Designing a minibinder against human U8 snoRNA-decapping enzyme

The target is human U8 snoRNA-decapping enzyme: MAGARRLELGEALALGSGWRHACHALLYAPDPGMLFGRIPLRYAILMQMRFDGRLGFPGGFVDTQDRSLEDGLNRELREELGEAAAAFRVERTDYRSSHVGSGPRVVAHFYAKRLTLEELLAVEAGATRAKDHGLEVLGLVRVPLYTLRDGVGGLPTFLENSFIGSAREQLLEALQDLGLLQSGSISGLKIPAHH

The starting binder is a 67-residue miniprotein: GEIIIRLSEYRQVRIRQDDEDPNRYILFLEAVEPTEEEPPVQLGTFNVKENIVDLALEFIRNLKILG

Predicted starting complex, target first:
């Protein structure tokens, strides 16, 4: 949108040595649970709550020593989420999008990785012991995929939070493209024009 | 220890300090009177030593879980 422009991956990789690359991942798992015994949770999806209250995805900048975008992403996930993140690897097949606009000469790459619920729970249990935990992140939250009877509680209100960079758009796009919501749920959401 | 934030006559948020990691707090959304059919749902996990109630209240407001 304003300030962020989508790029094809090949175009992003051709940007040259003056550009910094950031990679972030949406980690999700099927969740058979029910809210209040009747509203399916469907999936557990993790986001980080930053010290400034903004929501984002785990990840970070790729270093010059990383051999690929994915090597950098997996290193950052291990640093931010701890040892549990070593049980899985985010791969090129998990790639979703690239965007320019989060800073001068920065391109951000977004991935979505399906985990087992056991793997996701282990991430949640271990994140407070991660090397970088507590420096910029207050904790992990689960995205509420449900909408309550008033039409706004749950996901619609969650989407009115402040998000860092393109995280809001990345979440919405992933929910739709990966089929993580019930049919028609996104089209009925009340989304502010600007925030 | 546990802290309860009552949302309504029927729903609450429970804040539980993790037994294995005393710096970790887990937030659950649950019925005031639990049943096997309505188990707690985890909302998030946080590592804070102070102001966990303030953080939870802000998070609850940002979800508008129940009016």
């Amino acid at each position: 949108m304003a300030g962020a422009r989508r790029l094809e991956l090949g175009e992003a990789l051709a940007l040259g040595s003056g550009w910094r690359h950031a990679c972030h991942a949406l980690l999700y798992a099927p969740d058979p649970g029910m809210l209040f015994g009747r509203i399916p949770l469907r999936y557990a999806i993790l986001m980080q709550m930053r010290f400034d209250g903004r929501l984002g995805f785990p990840g970070g900048f790729v270093d010059t020593q990383d051999r690929s975008l994915e090597d950098g992403l997996n290193r950052e996930l291990r640093e931010e989420l701890g040892e549990a993140a070593a049980a899985f690897r985010v791969e090129r097949t998990d790639y979703r999008s690239s965007h320019v606009g989060s800073g001068p000469r920065v391109v951000a790459h977004f991935y979505a990785k399906r985990l087992t619920l056991e793997e996701l729970l282990a991430v949640e249990a271990g994140a407070t012991r991660a090397k970088d935990h507590g420096l910029e992140v207050l904790g992990l939250v689960r995205v509420p995929l449900y909408t309550l009877r008033d039409g706004v509680g749950g996901l619609p209100t969650f989407l009115e939070n402040s998000f860092i960079g393109s995280a809001r758009e990345q979440l919405l796009e992933a929910l739709q493209d990966l089929g993580l919501l019930q049919s028609g749920s996104i089209s009925g959401l009340k989304i502010p024009a600007h925030h | 220890g546990e802290i309860i934030i009552r949302l309504s006559e029927y729903r609450q948020v429970r804040i539980r300090q993790d037994d294995e990691d005393p710096n970790r707090y887990i937030l659950f959304l649950e019925a005031v009177e639990p049943t096997e059919e309505e188990p707690p749902v985890q909302l998030g996990t946080f590592n804070v030593k102070e102001n966990i109630v303030d953080l939870a209240l802000e998070f609850i407001r940002n979800l508008k879980i129940l009016g």

Every structure and every effect on binding described here comes from computation, with no experimental measurement behind it.

Q: How would you describe the impact of the binder changes Gln42Arg/Leu43Trp on binding?

A: Negligible, by the prediction, so the starting design stays. In the binder's fourth strand, Gln42 hydrogen-bonds to target Glu124, and Leu43 pairs its backbone with target Arg142. The variant cannot be placed reliably on the target, so what the new side chains do is unknown.

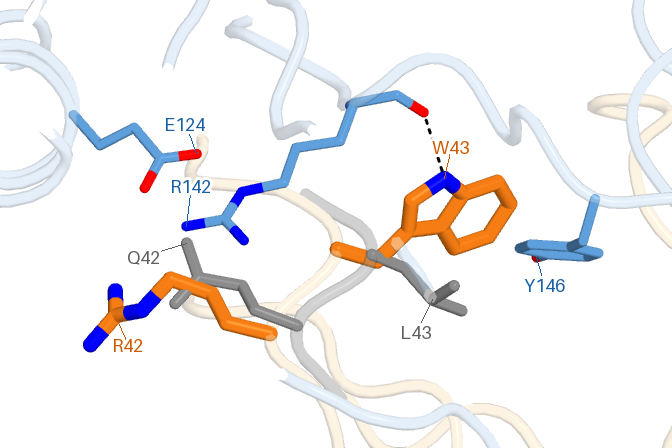
Gln42Arg/Leu43Trp near target Glu124, Arg142 and Tyr146, with old side chains in gray, new ones in orange and target residues in blue. In every panel, a dashed line is a polar contact in that particular model; a bond that most other predictions lack is treated as absent in the text.

Q: Would Asp21Ser/Val41Trp help or hurt the interaction with the target?

A: Neither, really, as modelled, and the pair is dropped. Binder loop residue Asp21 hydrogen-bonds to target Thr128, while Val41 in the fourth strand rests against target Leu35 and Leu41. The variant's position is too uncertain to say whether tryptophan fits that hydrophobic patch.

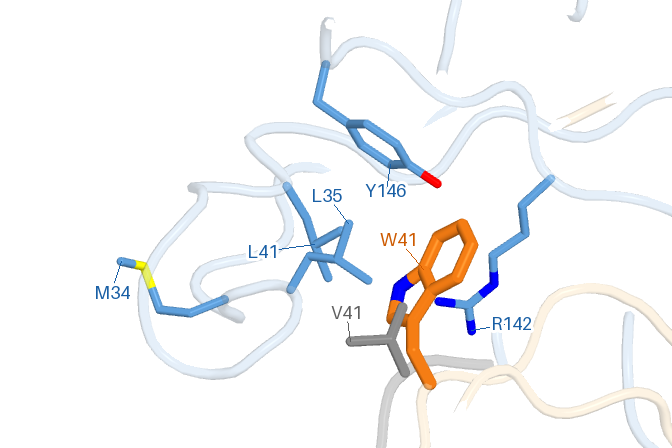
Val41Trp with target Met34, Leu35, Leu41, Arg142 and Tyr146.

Q: True or false: Glu37Asn/Leu63Val would cost the binder some of its binding to the target.

A: False; predicted binding is retained, though with no gain to carry forward. Both positions lie in binder loops. Glu37 only grazes target Gly37, whereas Leu63 lies against target Pro144 and Phe158 and forms a backbone hydrogen bond with Gly154. Neither replacement can be located with confidence.

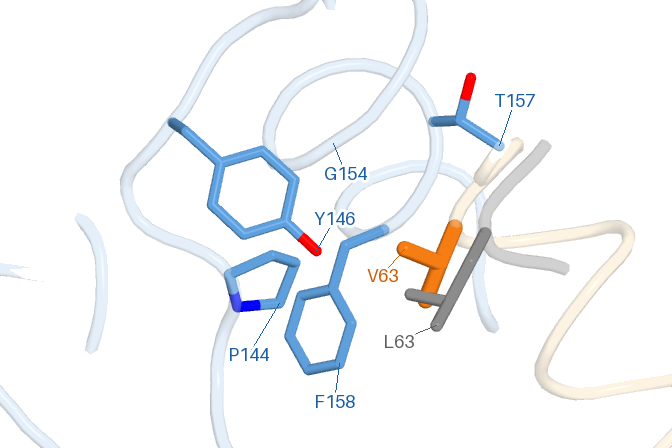
Leu63Val with target Pro144, Gly154, Thr157 and Phe158.

Q: Is the effect of Glu38Trp/Lys64Tyr on affinity positive, negative, or null?

A: Negative, in the prediction, so the starting design stands. Binder Glu38 leans on target Phe36, and binder Lys64 on target Val152 and Thr157. Two flexible, charged loop residues become bulky aromatics, but without a dependable structure the loss cannot be traced to either.

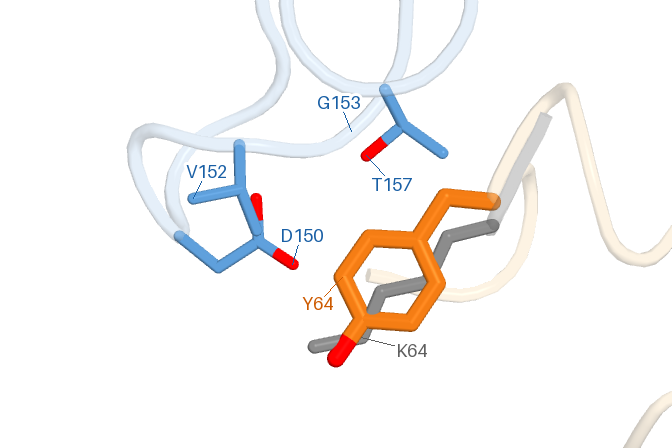
Lys64Tyr with target Asp150, Val152, Gly153 and Thr157.

Q: How would you describe the impact of Glu38Leu/Asn62His on binding?

A: Negative, as computed, and neither change is kept. Leucine replaces the glutamate beside target Phe36, and histidine replaces a residue of the binder's helix that hydrogen-bonds to target Asn161. Disturbing that bond could matter, though the new arrangement is too uncertain to tell.

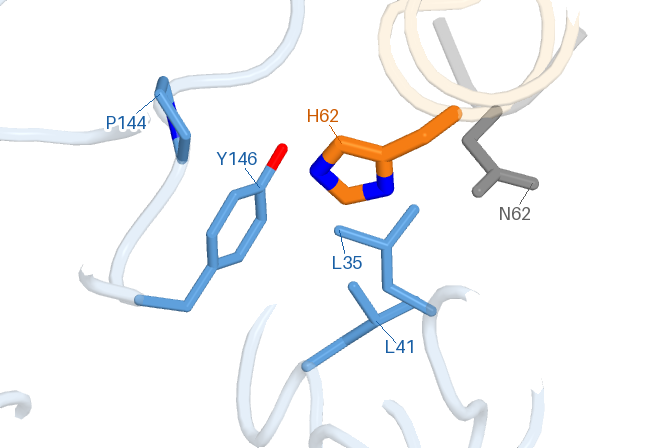
Asn62His with target Leu35, Leu41, Pro144 and Tyr146, the old binder laid onto the new pose.

Q: Would Arg24Val/Asn62Lys help or hurt the interaction?

A: It is predicted to help, and this becomes the best design so far. In the binder's third strand, Val24 gives up arginine's hydrogen bond to the backbone of target Ala125 but still touches Thr128. Binder Lys62 keeps the hydrogen bond to target Asn161, adds another through its own backbone, lies against target Met49 and bonds to the backbone of Gly53.

Lysine plausibly suits this spot because its long carbon chain can cover methionine while its amine reaches a carbonyl, though the two changes are not tested separately. Elsewhere, binder Asn47 gains a hydrogen bond to the backbone of target Thr128, and binder Gln42 loses its bond to target Glu124.

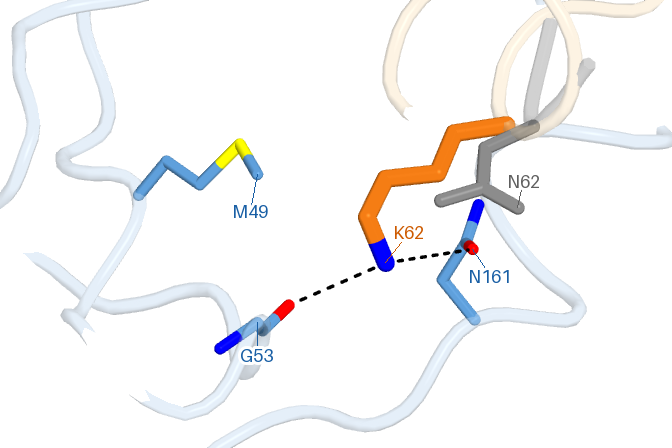
Asn62Lys with target Met49, Gly53 and Asn161.

Q: True or false: Lys62Tyr/Ile65Met would cost the binder some of its binding.

A: True, predicted binding is lost, so Lys62 and Ile65 stay. A rigid ring may be unable to copy lysine's bonds to target Gly53 and Asn161, or methionine may fit less well than isoleucine against target Leu148. Both ideas are tentative, since the variant has no trustworthy placement.

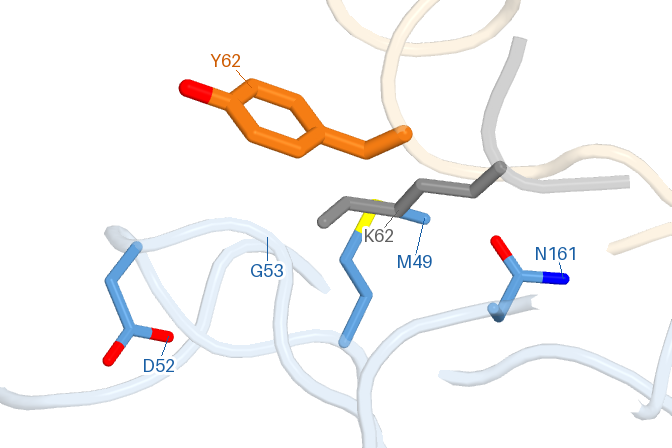
Lys62Tyr with target Met49, Asp52, Gly53 and Asn161, the old binder laid onto the new pose.

Q: Is the effect of Glu38Asp/Phe59Arg on affinity positive, negative, or null?

A: Null, as modelled, and the pair is set aside. Binder Asp38 stays against target Phe36 and adds hydrogen bonds to the backbones of Phe36 and Gly37. In the helix, Arg59 trades phenylalanine's contact with target Val141 for Asp52, Leu138 and a bond to the Phe51 backbone. The binder shifts, and its Val24 and Leu55 lose touch with target Thr128 and Met49, so gains and losses may cancel.

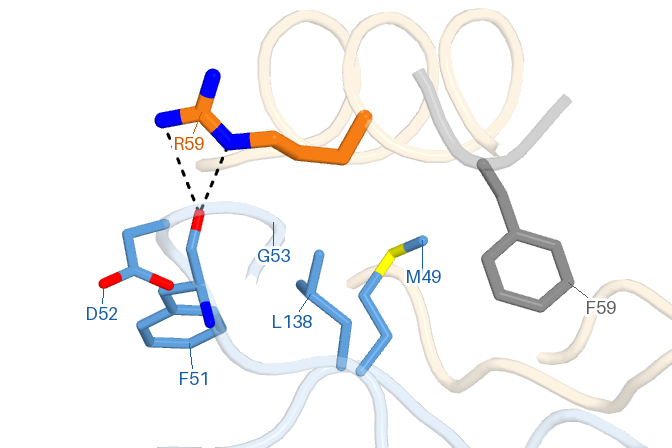
Phe59Arg with target Met49, Phe51, Asp52 and Leu138, the old binder laid onto the new pose.

Q: How would you describe the impact of Asn47His on binding?

A: Positive, by the prediction, and His47 joins the best design so far. This fourth-strand position keeps its backbone pairing with target Leu138 and its contacts with Thr128 and His133, but loses the hydrogen bond to Thr128. Binder Glu58 newly meets target Met49. The gain belongs to this single change, yet the contacts do not clearly explain it.

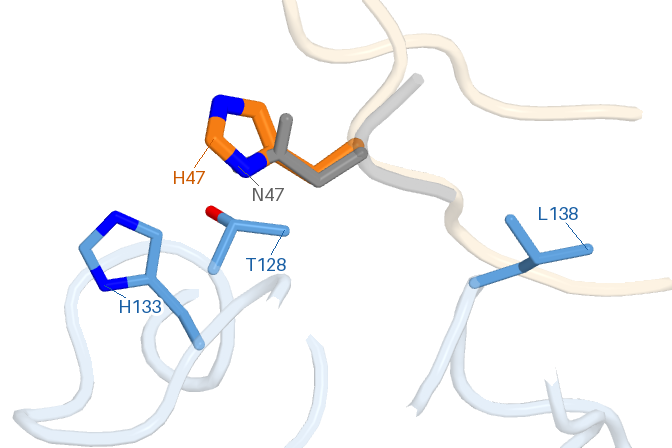
Asn47His with target Thr128, His133 and Leu138.

Q: Would Ile26Val/Gln42Ser help or hurt the interaction?

A: Help, according to the computation, and both are carried forward. Binder position 26, in the third strand, has no lasting contact with the target before or after. Ser42, like the glutamine, only brushes target Glu124 and Arg142, and binder Phe46 loses its contact with target Met49. Nothing here accounts for the improvement.

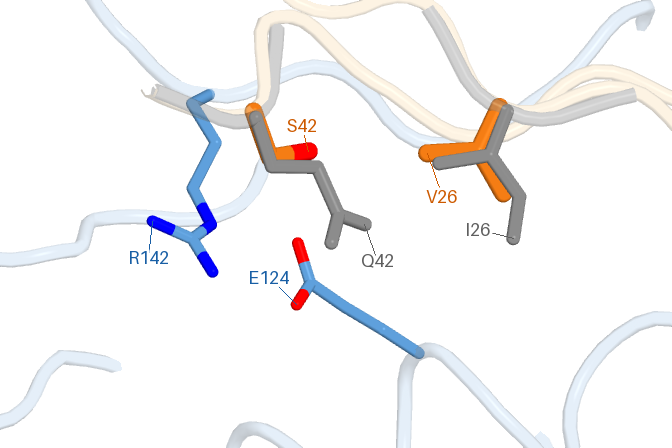
Ile26Val/Gln42Ser with target Glu124 and Arg142.

Q: True or false: Ile52Gln/Ile65Val would cost the binder some of its binding.

A: False; predicted binding rises by a large margin, making this the best design so far. In the binder's helix, Ile52 has no regular partner, whereas Gln52 lies against target Phe51. In the loop beyond, position 65 moves from target Leu148 to Pro144 and pairs its backbone with Gly154.

The whole binder shifts as well. Its Tyr10, Ala31 and Glu33 gather around target Phe36 in place of binder Arg11, while its Val24 and Leu29 release target Thr128 and Leu35. The benefit may come from this reseating around two aromatic rings on the target.

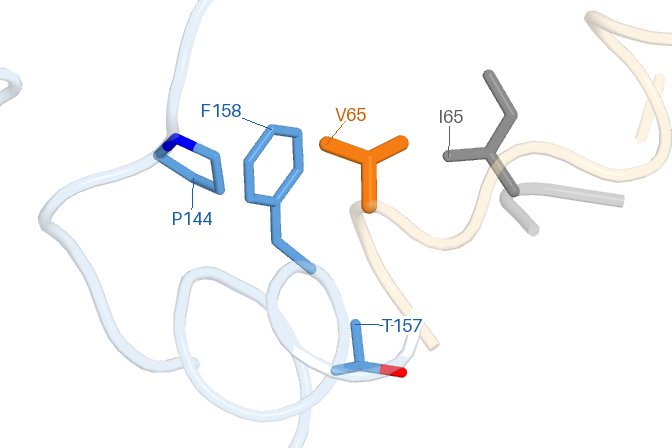
Ile65Val with target Pro144, Thr157 and Phe158, the old binder laid onto the new pose.

Q: Is the effect of Val32His/His47Glu on affinity positive, negative, or null?

A: Null, in the prediction, so neither is adopted. Binder loop position 32 skims target Phe36 with either side chain. In the shifted pose His47 rests on target Ala127, while Glu47 hydrogen-bonds to target Thr128 and, through its backbone, to His133 and Leu138. Binder Gln52 and Leu55 both leave target Phe51, which may offset those bonds.

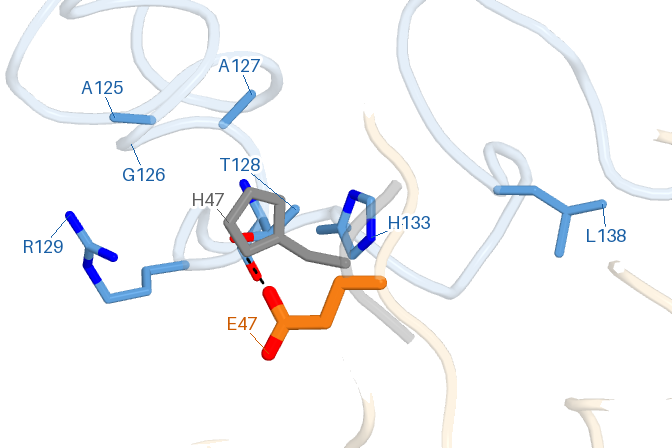
His47Glu with target Ala127, Thr128, His133 and Leu138.

Q: How would you describe the impact of His47Tyr/Val65Ile on binding?

A: Negligible, as computed, and the best design so far is unchanged. Tyr47 spreads over target Ala127, Thr128 and Lys131 and bonds to the backbones of Ala127, Ala130 and Leu138. Ile65 reaches target Phe158, and binder Asp18 forms a salt bridge with target Lys131. The added polar contacts may do little more than replace bonds to water.

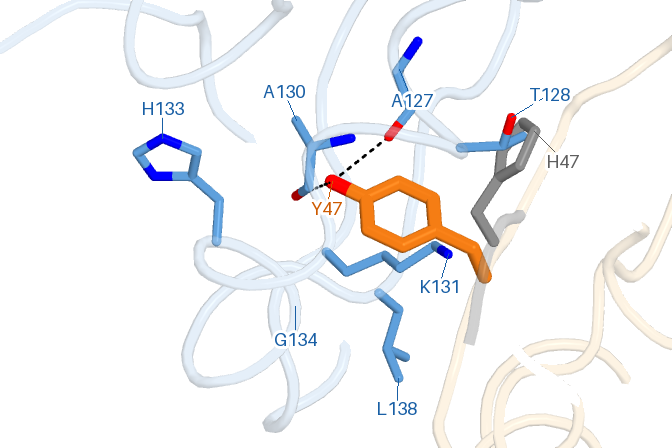
His47Tyr with target Ala127, Thr128, Ala130, Lys131 and Leu138.

Q: Would Leu43Asp/Phe46Glu help or hurt the interaction?

A: It is predicted to hurt badly, and is discarded. Both changes fall in the fourth strand, where Leu43 pairs with target Arg142 and Phe46 nestles among target Met49, Leu138, Gly139 and Val141. No reliable pose emerges for the variant. Burying a carboxylate in that nonpolar patch is probably costly, and aspartate is a poor strand former, so either change could contribute.

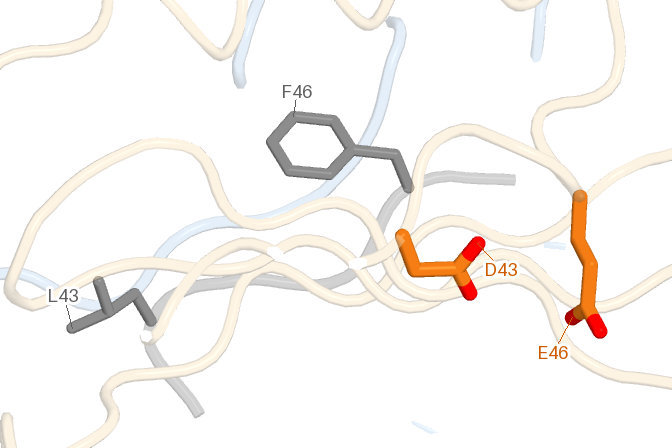
Leu43Asp/Phe46Glu, the old binder laid onto the new pose, with no target residue near enough to draw.

Q: True or false: His47Asp/Val65Ile would cost the binder some of its binding.

A: False; binding is expected to hold about level, and the changes are not kept. Asp47 hydrogen-bonds to the side chain and backbone of target Thr128, and its own backbone bonds to target His133 and Leu138. Ile65 again touches target Phe158, while binder Glu38 leaves target Gly37. Once more, extra hydrogen bonds at position 47 bring no evident benefit.

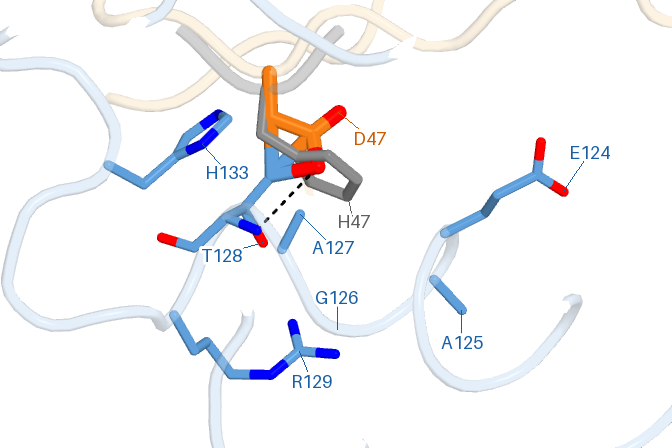
His47Asp with target Ala127, Thr128, Arg129 and His133.

Q: Is the effect of Leu43Ile/Lys64Ile on affinity positive, negative, or null?

A: Negative, as modelled, so Leu43 and Lys64 remain. Ile43 preserves the backbone pairing with target Arg142. Ile64 keeps lysine's contacts with target Glu160 and Asn161 and adds Thr157, but removes a positive charge beside that glutamate. Binder Gln52 and Phe59 also lose target Phe51 and Asp52, respectively, and binder Lys49 approaches the like-charged target Arg129. Any of these could contribute.

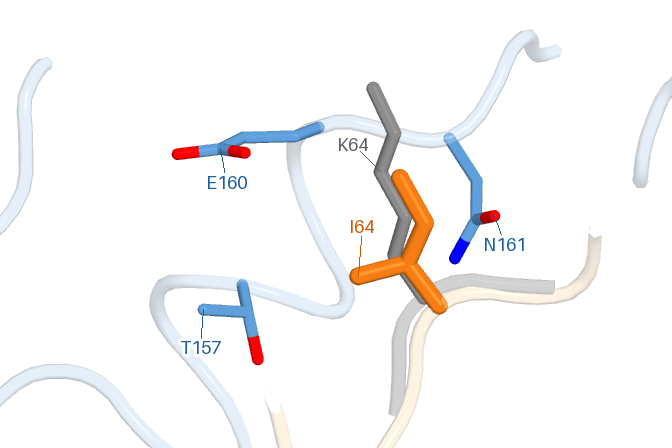
Lys64Ile with target Thr157, Glu160 and Asn161.

Q: How would you describe the impact of Val65Ile alone on binding?

A: Negligible, by the prediction, so valine stays. Isoleucine keeps the contact with target Pro144 and the backbone bond to Gly154, and its extra carbon brings Phe158 within reach. Binder Asp18 also gains a salt bridge with target Arg129. Since this undoes half of Ile52Gln/Ile65Val at no clear cost, Gln52 is the likelier source of that earlier large gain.

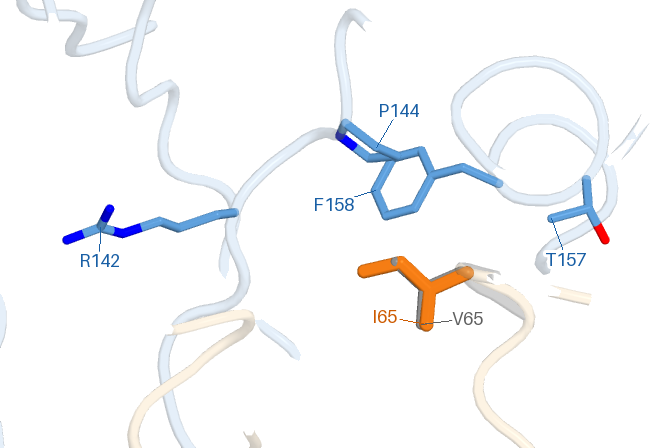
Val65Ile with target Arg142, Pro144, Thr157 and Phe158.

Q: Would Leu43Phe/Leu63Glu help or hurt the interaction?

A: Hurt, by a large predicted margin, and the variant is rejected. Phe43 still pairs with target Arg142. Binder Leu63 sits against target Met49 and Leu55, and Glu63 abandons both for target Gly53 and a backbone bond to Asn161. The binder shifts, its Tyr10 leaving target Phe36 and its Val41 leaving target Leu41. Losing a hydrophobic anchor at 63 is a plausible cause, though Phe43 may share the blame.

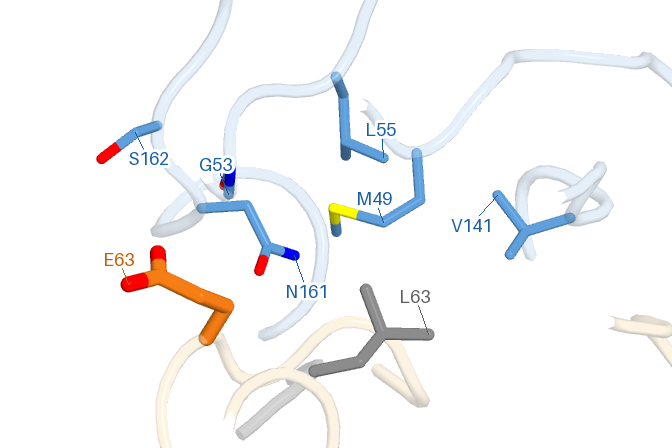
Leu63Glu with target Met49, Gly53, Leu55 and Asn161.

The best design overall carries Arg24Val/Ile26Val/Gln42Ser/Asn47His/Ile52Gln/Asn62Lys/Ile65Val. It is predicted to bind far better than the start, and its interface is modelled with confidence.

Its sequence is: GEIIIRLSEYRQVRIRQDDEDPNVYVLFLEAVEPTEEEPPVSLGTFHVKENQVDLALEFIRKLKVLG

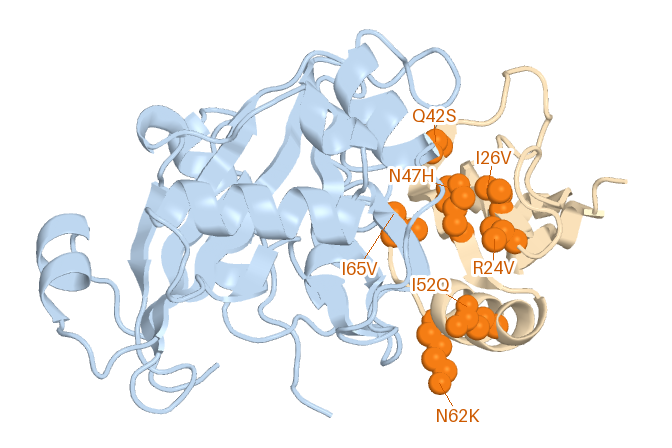
The final complex, with the target in pale blue, the binder in pale orange and side chains that differ from the start as orange spheres.

The predictions favor a binder that lays a strand along the target, with the backbones of its residues 43 and 45 bonded to target Arg142 and Leu140. Around that pairing they favor hydrophobic side chains: binder Val41 on target Leu35 and Leu41, and binder Phe46, Phe59 and Leu63 around target Met49. Target Phe36 is covered by binder Tyr10, Ala31, Glu33 and Glu38, and target Phe51 by binder Gln52, Leu55 and Phe59, with glutamine preferred over isoleucine at 52.

Toward the binder's end, the favored design has lysine at 62 and at 64, the latter beside target Glu160. Valine and isoleucine serve about equally at 65, whose backbone bonds to target Gly154. At binder position 47, histidine beats asparagine, while variants carrying glutamate, aspartate or tyrosine do about as well as histidine.

The predictions argue most strongly against acidic residues at binder positions 43, 46 and 63, and also disfavor rings at 62 and large hydrophobic residues at 38 or 64, though all of these warnings rest on paired changes. Extra hydrogen bonds and salt bridges are no guarantee of better predicted binding, so the paired strand and its hydrophobic neighbours are the features to preserve first.